# Editing a minibinder against the FliG C-terminal domain protein

The starting design is a 66-residue minibinder that lays two helices against its target, a flagellar motor switch protein FliG C-terminal domain-containing protein from Rhodospirillales.

Target sequence: MKISVGRTEKGAISIAFGETKVELNMAETKTLLLELTKVLLPGAAAAKKPADRASVLVKKFRTANDVGIQKLLRVADHDDLVALLKFGENDTQLTGKIYGNMSEKSRKIFVEDLSYRFKDNISDDDLGAAVTRLAVTTRQLEDDGSLVYAES

Starting binder: NELEEFLEELVFQRLAWEVALIDLEEGGSSDDAILIEIFKAVIKLFDLLIEMVEEEIEEEEEEEEQ

A model of the two together, with the target as the first chain:
Amino acid sequence: MKISVGRTEKGAISIAFGETKVELNMAETKTLLLELTKVLLPGAAAAKKPADRASVLVKKFRTANDVGIQKLLRVADHDDLVALLKFGENDTQLTGKIYGNMSEKSRKIFVEDLSYRFKDNISDDDLGAAVTRLAVTTRQLEDDGSLVYAES
Amino acid sequence: NELEEFLEELVFQRLAWEVALIDLEEGGSSDDAILIEIFKAVIKLFDLLIEMVEEEIEEEEEEEEQ
């Protein structure tokens, strides 16, 4: 069975299951997504764990193209990047990817900020906020083709 | 403000589905092929809804600048 999703000329959302089509408005699409999440990802529907979501960003960044990471480093909020680097400080593939795409001067600034701002572990609230802003930023770079990830 | 909060919630939920898809694909079972296609479709639905919300936010920002 083929499943296809798109937008109609009127801006509604179209879902096709083989030859059967359904059109949804924004509210109906939200309801559908909530119901699918409850059935297929019940833990995610209740999940508020920023660490799980930060892990997705870490996994994606480990495989990203260098030019895309360089653009991310220029446009993303500095404190959000520090938070993600604190979360992934023991992930040498992540730190190698990120630090390998910045100047020695920038790297020293990030290392100093890590030691001063997050002497203890980062709080869930701070990590969650940083992950949300980074996810929005990376989506913009993905949409314009600047940031690309390796497949599996 | 309310649209921005809605956008942040959509981005969070999409991220949770991405984690789930990555885990499903790493499992490597061919029996999961239809489930993988469903997860990809759900993520695309989130992408479209996020785009609609982003367009509304841009329209509101233009109105405020006038």

On the binder's first helix, Trp17 rests against target Leu36, Thr37, Leu40 and Leu41, while Phe12 and Leu15 lie along target Arg53. On the second, Leu45, Leu48 and Leu49 cover a largely nonpolar surface that includes target Val5, Ile13, Ile15, Met26 and Leu33. Acidic binder side chains pair with target Arg7, Lys59, Lys60 and Arg139.

Each step edits the reference, meaning the best binder so far. All structures and binding changes here are computed, and none has been confirmed by measurement.

## Step 1

After Q13S, R14Y, A20I and L35G, does the binder bind the target more or less avidly?

Less avidly, by prediction. The larger Ile20 leaves target Leu41 for Ala44 and Ala47, while Ser13 and Gly35 give up light contacts. Tyr14 removes a positive charge near target Lys60 and Arg139 but makes little contact itself. Glycine may also destabilize the second helix, though no single edit can be blamed.

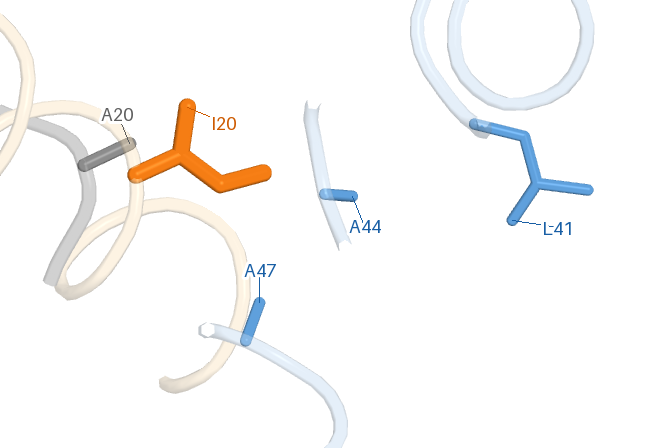
A20I near target Leu41, Ala44 and Ala47, with the old side chain gray, the new one orange and target residues blue. Each close-up shows one of several predicted models, with close polar atoms joined by dashes; only those that persist from model to model count as bonds in the text.

## Step 2

Is the variant with F12Y, A16L, F39L and L45P better, worse or the same at binding?

Far worse, as modelled. Binder Leu45 reaches target Val5, Ile15 and Leu33, whereas proline keeps only Leu33 and tends to break helices, making it the likeliest cause. Binder Leu39 also loses target Leu40. Tyr12 stays on target Arg53, where Leu16 joins it.

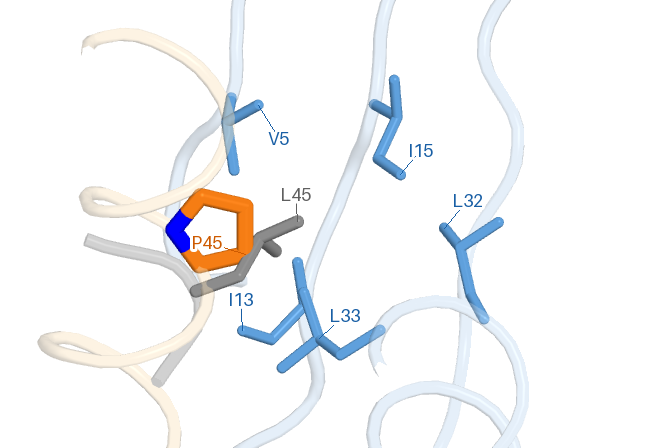
L45P among target Val5, Ile13, Ile15, Leu32 and Leu33.

## Step 3

What do I22L, F39I, L49Q and E54D do to target engagement?

They probably weaken it. Binder Gln49 hydrogen-bonds to the backbone of target Met26 but stops packing against that residue. The shorter Asp54 loses the salt bridge to target Arg139 and sits near the like-charged Asp143. Ile39 fails to hold target Leu40, while Leu22 preserves the contact with target Lys59. Several losses may be adding up.

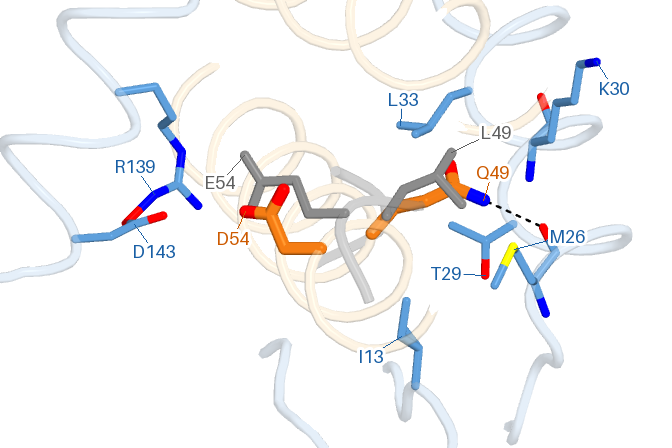
L49Q and E54D with target Met26, Thr29, Lys30, Arg139 and Asp143.

## Step 4

Are F12E and F46M harmful or helpful?

Neither, the prediction suggests. Binder Glu12 still lies along target Arg53 and adds a salt bridge, which may make up for the lost aromatic ring. Met46 takes over phenylalanine's contact with target Leu33. The starting design remains the reference.

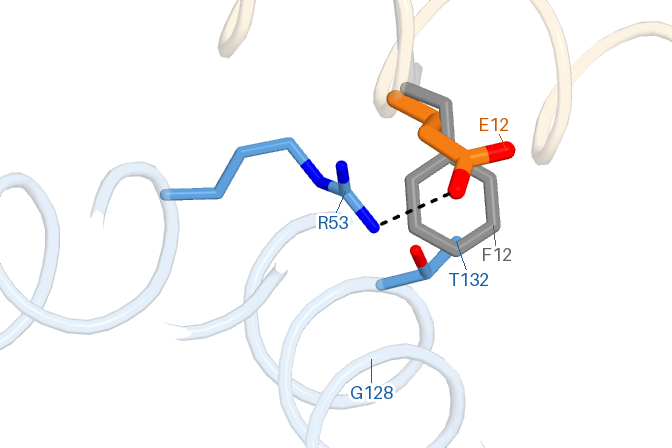
F12E beside target Arg53, Gly128 and Thr132.

## Step 5

Would a variant with F12L, E18A, L45M and E51D be preferred over the reference?

No, the two are expected to bind about equally. Binder Met45, flexible and nonpolar, keeps target Val5, Ile15 and Leu33 and adds Leu32. Leu12 stays against target Arg53. Ala18 gives up the salt bridge to target Lys60, and Asp51 keeps its bridge to target Arg139 while nearing Asp143, with no evident net cost.

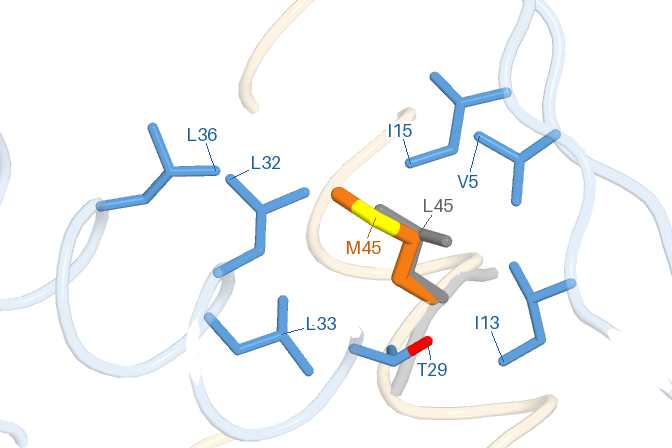
L45M among target Val5, Ile15, Leu32 and Leu33.

## Step 6

If F12E and L49Y were made, would the binder lose grip on the target?

No, its predicted grip tightens. Binder Tyr49 keeps target Met26, Thr29 and Lys30, and its longer ring reaches Leu33 too. Glu12 forms a salt bridge with target Arg53 and a hydrogen bond with Thr132. F12E brought no gain alongside F46M, so the tyrosine or the pairing may be responsible. Both edits carry forward into the new reference.

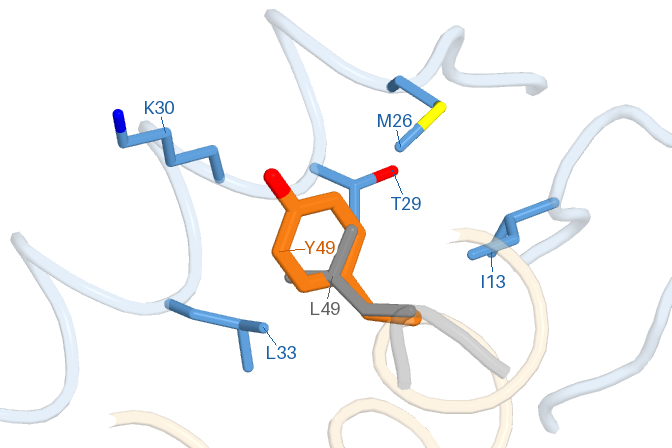
L49Y against target Met26, Thr29, Lys30 and Leu33.

## Step 7

With E8Y and E12R, is binding more or less avid?

Apparently neither; computed binding is about unchanged. Binder Arg12 still lies against target Arg53, but like charges replace the salt bridge. Tyr8 extends from target Thr132 to Arg133 and Val136, and that broader contact may offset the repulsion.

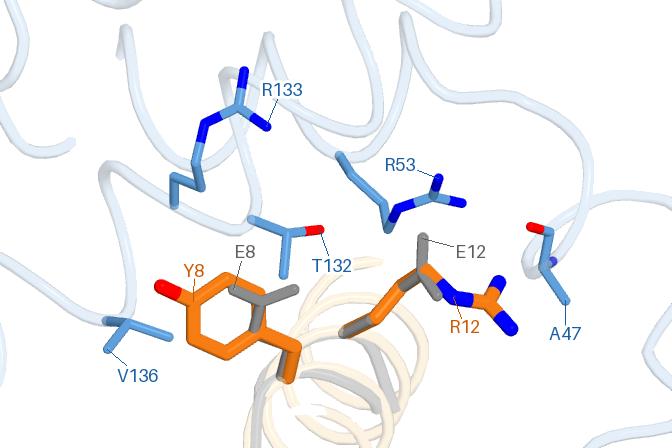
E12R and E8Y near target Arg53, Thr132, Arg133 and Val136.

## Step 8

How does a variant with E12M, F39M, L48F and M52F compare with the reference?

It is predicted to bind worse. Binder Met12 cannot form glutamate's salt bridge, Met39 loses target Leu40, and Phe52 keeps target Met26 but loses Ile13. Phe48 reaches the same target residues as leucine, so its bulk adds no partner. Binder Glu55 also parts from target Arg7.

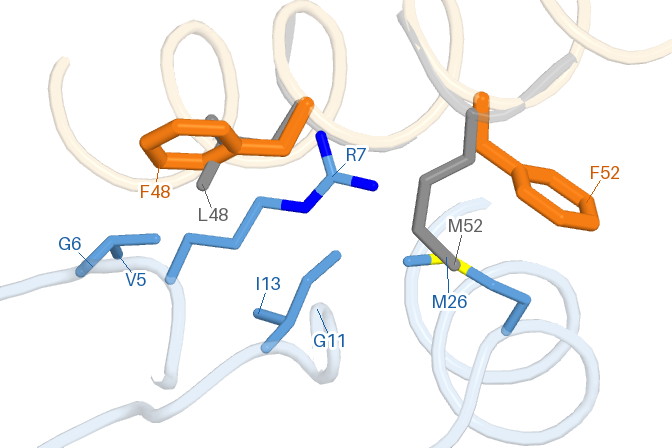
L48F and M52F beside target Val5, Arg7, Ile13 and Met26.

## Step 9

What follows from E12L, L15M, V19R and E37W?

Probably weaker engagement. Binder Leu12 retains packing but loses its polar links to target Arg53 and Thr132. Trp37 drops a hydrogen bond to the backbone of target Ile3. Met15 trades target Ala135 for Leu57, and Arg19 leaves target Arg53 while hydrogen-bonding to Ser55. The new contacts seem not to repay the losses.

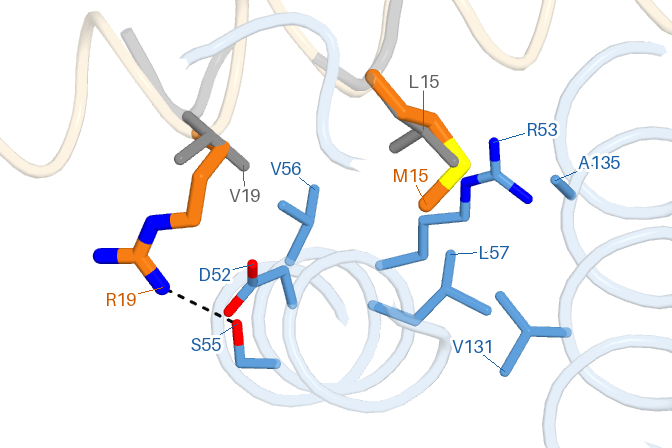
L15M and V19R near target Asp52, Arg53, Ser55, Val56 and Leu57.

## Step 10

Do E8Q, E26Y, E37Q and L45Q help or harm?

They do great harm in the prediction, and the binder can no longer be placed reliably, so its new contacts are unknown. In the reference, binder Leu45 sits among target Val5, Ile13, Ile15, Thr29, Leu32 and Leu33, a greasy pocket likely to disfavor a polar amide. The replaced glutamates also contact target Thr132, Lys59 and Ile3, so they may share the blame.

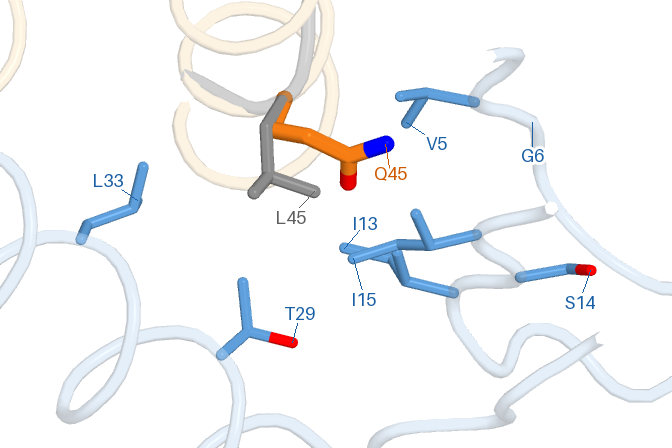
L45Q, with the variant laid onto the earlier design's pose, among target Val5, Ile13, Ile15, Thr29 and Leu33.

## Step 11

Would E8I with E12Q be preferred for engaging the target?

No, neither design is predicted to bind better. Binder Gln12 leaves target Arg53 and rests on Thr132, while Ile8 only grazes target Thr132 and Val136. The salt bridge at position 12 therefore seems dispensable here.

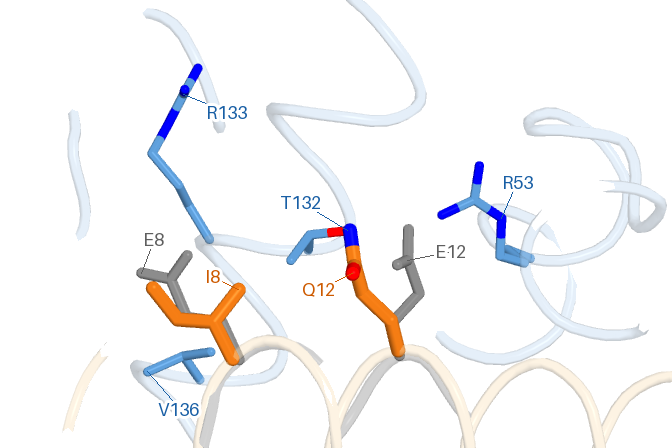
E12Q and E8I near target Arg53, Thr132 and Val136.

## Step 12

Would Y49L and M52Q loosen the binder's grip?

No, the modelled grip stays about the same. Binder Leu49 gives up target Leu33 and Gln52 gives up target Ile13, although Leu48 gains a backbone hydrogen bond with target Arg7. This tolerance cautions against crediting tyrosine alone for the gain in step 6.

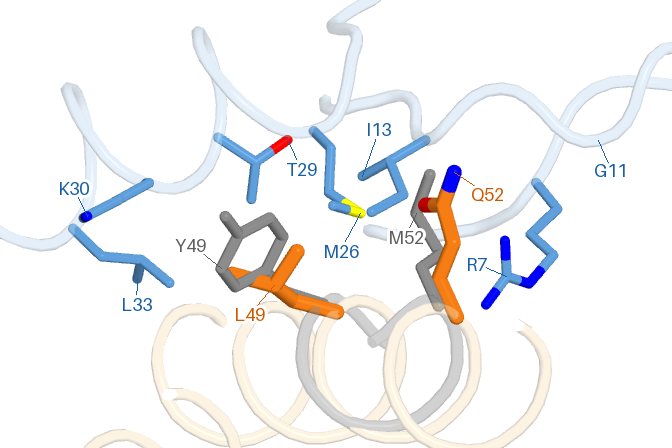
Y49L and M52Q near target Ile13, Met26, Lys30 and Leu33.

## Step 13

After E37Q and L45K, is the target bound more or less avidly?

Much less avidly, by prediction. Neither new side chain holds a steady contact, the binder shifts, and its Trp17 loses target Leu36 and the hydrogen bond to Thr37. Burying lysine's charge in the nonpolar pocket is probably too costly. E37Q is also present in step 10, however, so its share cannot be separated.

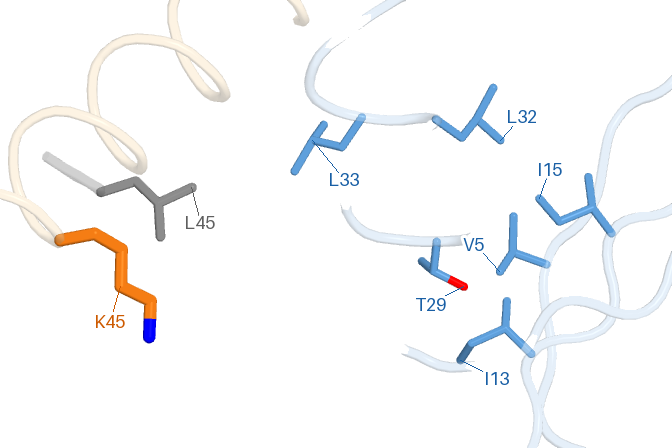
L45K with target Val5, Ile13, Ile15, Leu32 and Leu33.

## Step 14

Is a variant with D23E, K44E, D47F and E55M better, worse or the same?

Better, as computed. The longer binder Glu23 reaches target Lys48 for a salt bridge, although it also nears Asp52. Glu44 keeps the contact with target Val5. Phe47 and Met55 surrender salt bridges to target Arg139 and Arg7 and only brush the surface, so the contacts do not fully explain the gain. All four edits carry forward into the new reference.

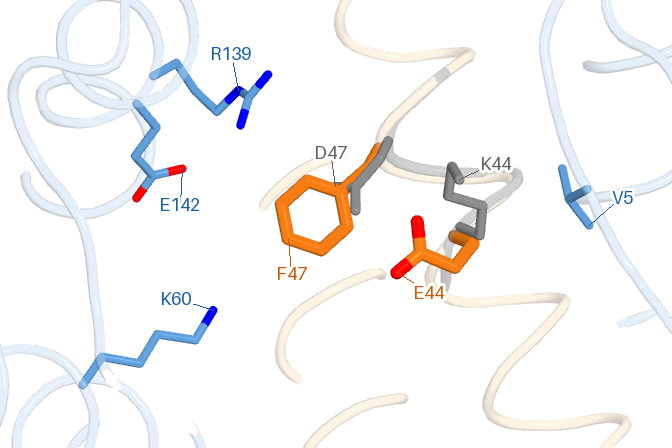
D47F and K44E with target Val5, Lys60, Arg139 and Glu142.

## Step 15

What consequence do E8Y and W17F have for engagement?

Probably little or none. Binder Phe17 keeps target Thr37, Leu40 and Leu41 but loses Leu36 and, lacking tryptophan's ring nitrogen, the hydrogen bond to Thr37. Tyr8 adds target Arg133 to its contact with Val136, which may compensate.

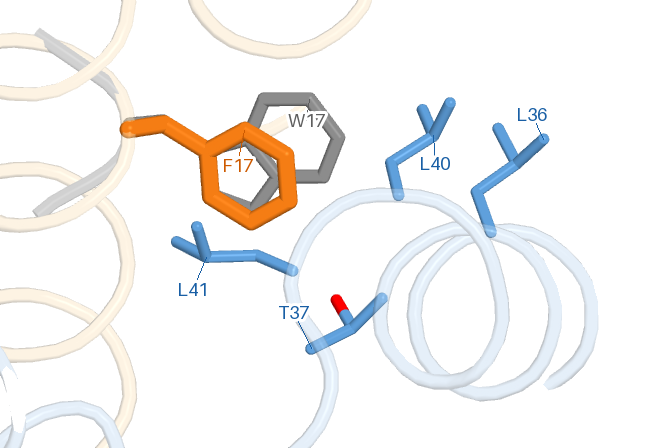
W17F against target Leu36, Thr37, Leu40 and Leu41.

## Step 16

Are E12R and W17F helpful or harmful together?

Very harmful, the model suggests. Binder Arg12 loses target Ala45 and Arg53, Phe17 again loses target Leu36 and its hydrogen bond, and the binder shifts, pulling its Val11 off target Ala135 and Val136. Each edit is tolerated alongside E8Y in earlier steps. Without that tyrosine, charge repulsion and a smaller ring may compound each other.

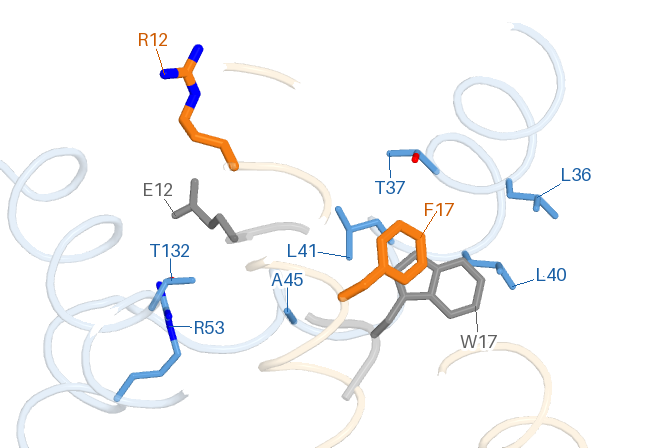
W17F and E12R with target Leu36, Thr37, Leu40, Ala45 and Arg53.

## Step 17

Would a variant with E12R and F46L be preferred over the reference?

No, the reference is predicted to bind far better. Binder Arg12 stays against target Arg53 but loses the salt bridge and target Ala45, while Leu46 still touches target Leu33. These modest changes hardly explain so large a drop. Arginine is the common suspect with step 16, though step 7 shows that its effect depends on context.

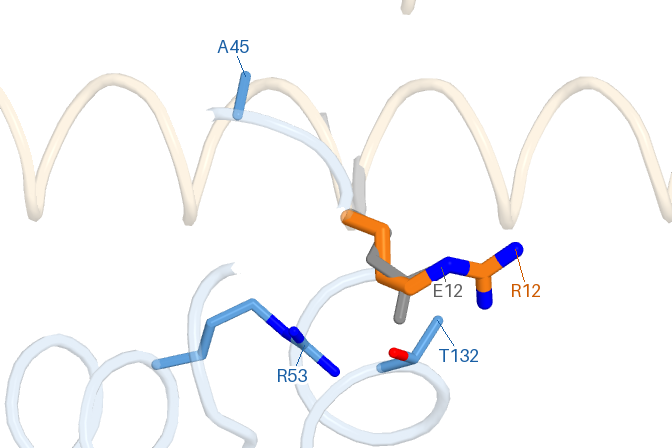
E12R beside target Ala45, Arg53 and Thr132.

## The final design

The best design overall comes from step 14 and carries F12E, D23E, K44E, D47F, L49Y and E55M. It is predicted to bind better than the start, with a confidently modelled interface.

Final binder: NELEEFLEELVEQRLAWEVALIELEEGGSSDDAILIEIFKAVIELFFLYIEMVEMEIEEEEEEEEQ

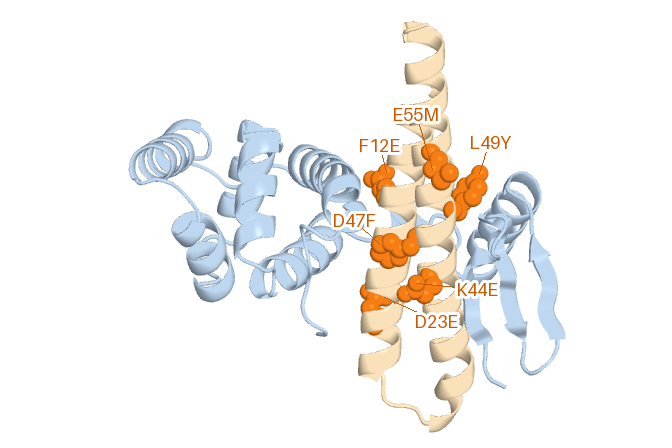
The whole final complex, with the target pale blue, the binder pale orange and side chains that differ from the start as orange spheres.

## What this target wants

The predictions favor a nonpolar core on the binder's second helix. Position 45 suits leucine or methionine, which fill the pocket around target Val5, Ile15 and Leu33. Leu48 and a tyrosine or leucine at 49 extend that core. Phenylalanine at 39 reaches target Leu40, a contact that leucine, isoleucine and methionine each lose.

On the first helix, they favor an aromatic residue at binder position 17, with tryptophan making the fuller contact around target Thr37. Around the edges, the best design places glutamates at 12, 23, 51 and 54 opposite target Arg53, Lys48 and Arg139, although not every salt bridge appears necessary.

The modelled results argue most strongly against proline, glutamine or lysine at binder position 45, and make arginine at 12, facing target Arg53, a risky choice. Since every step combines edits, these preferences remain inferences.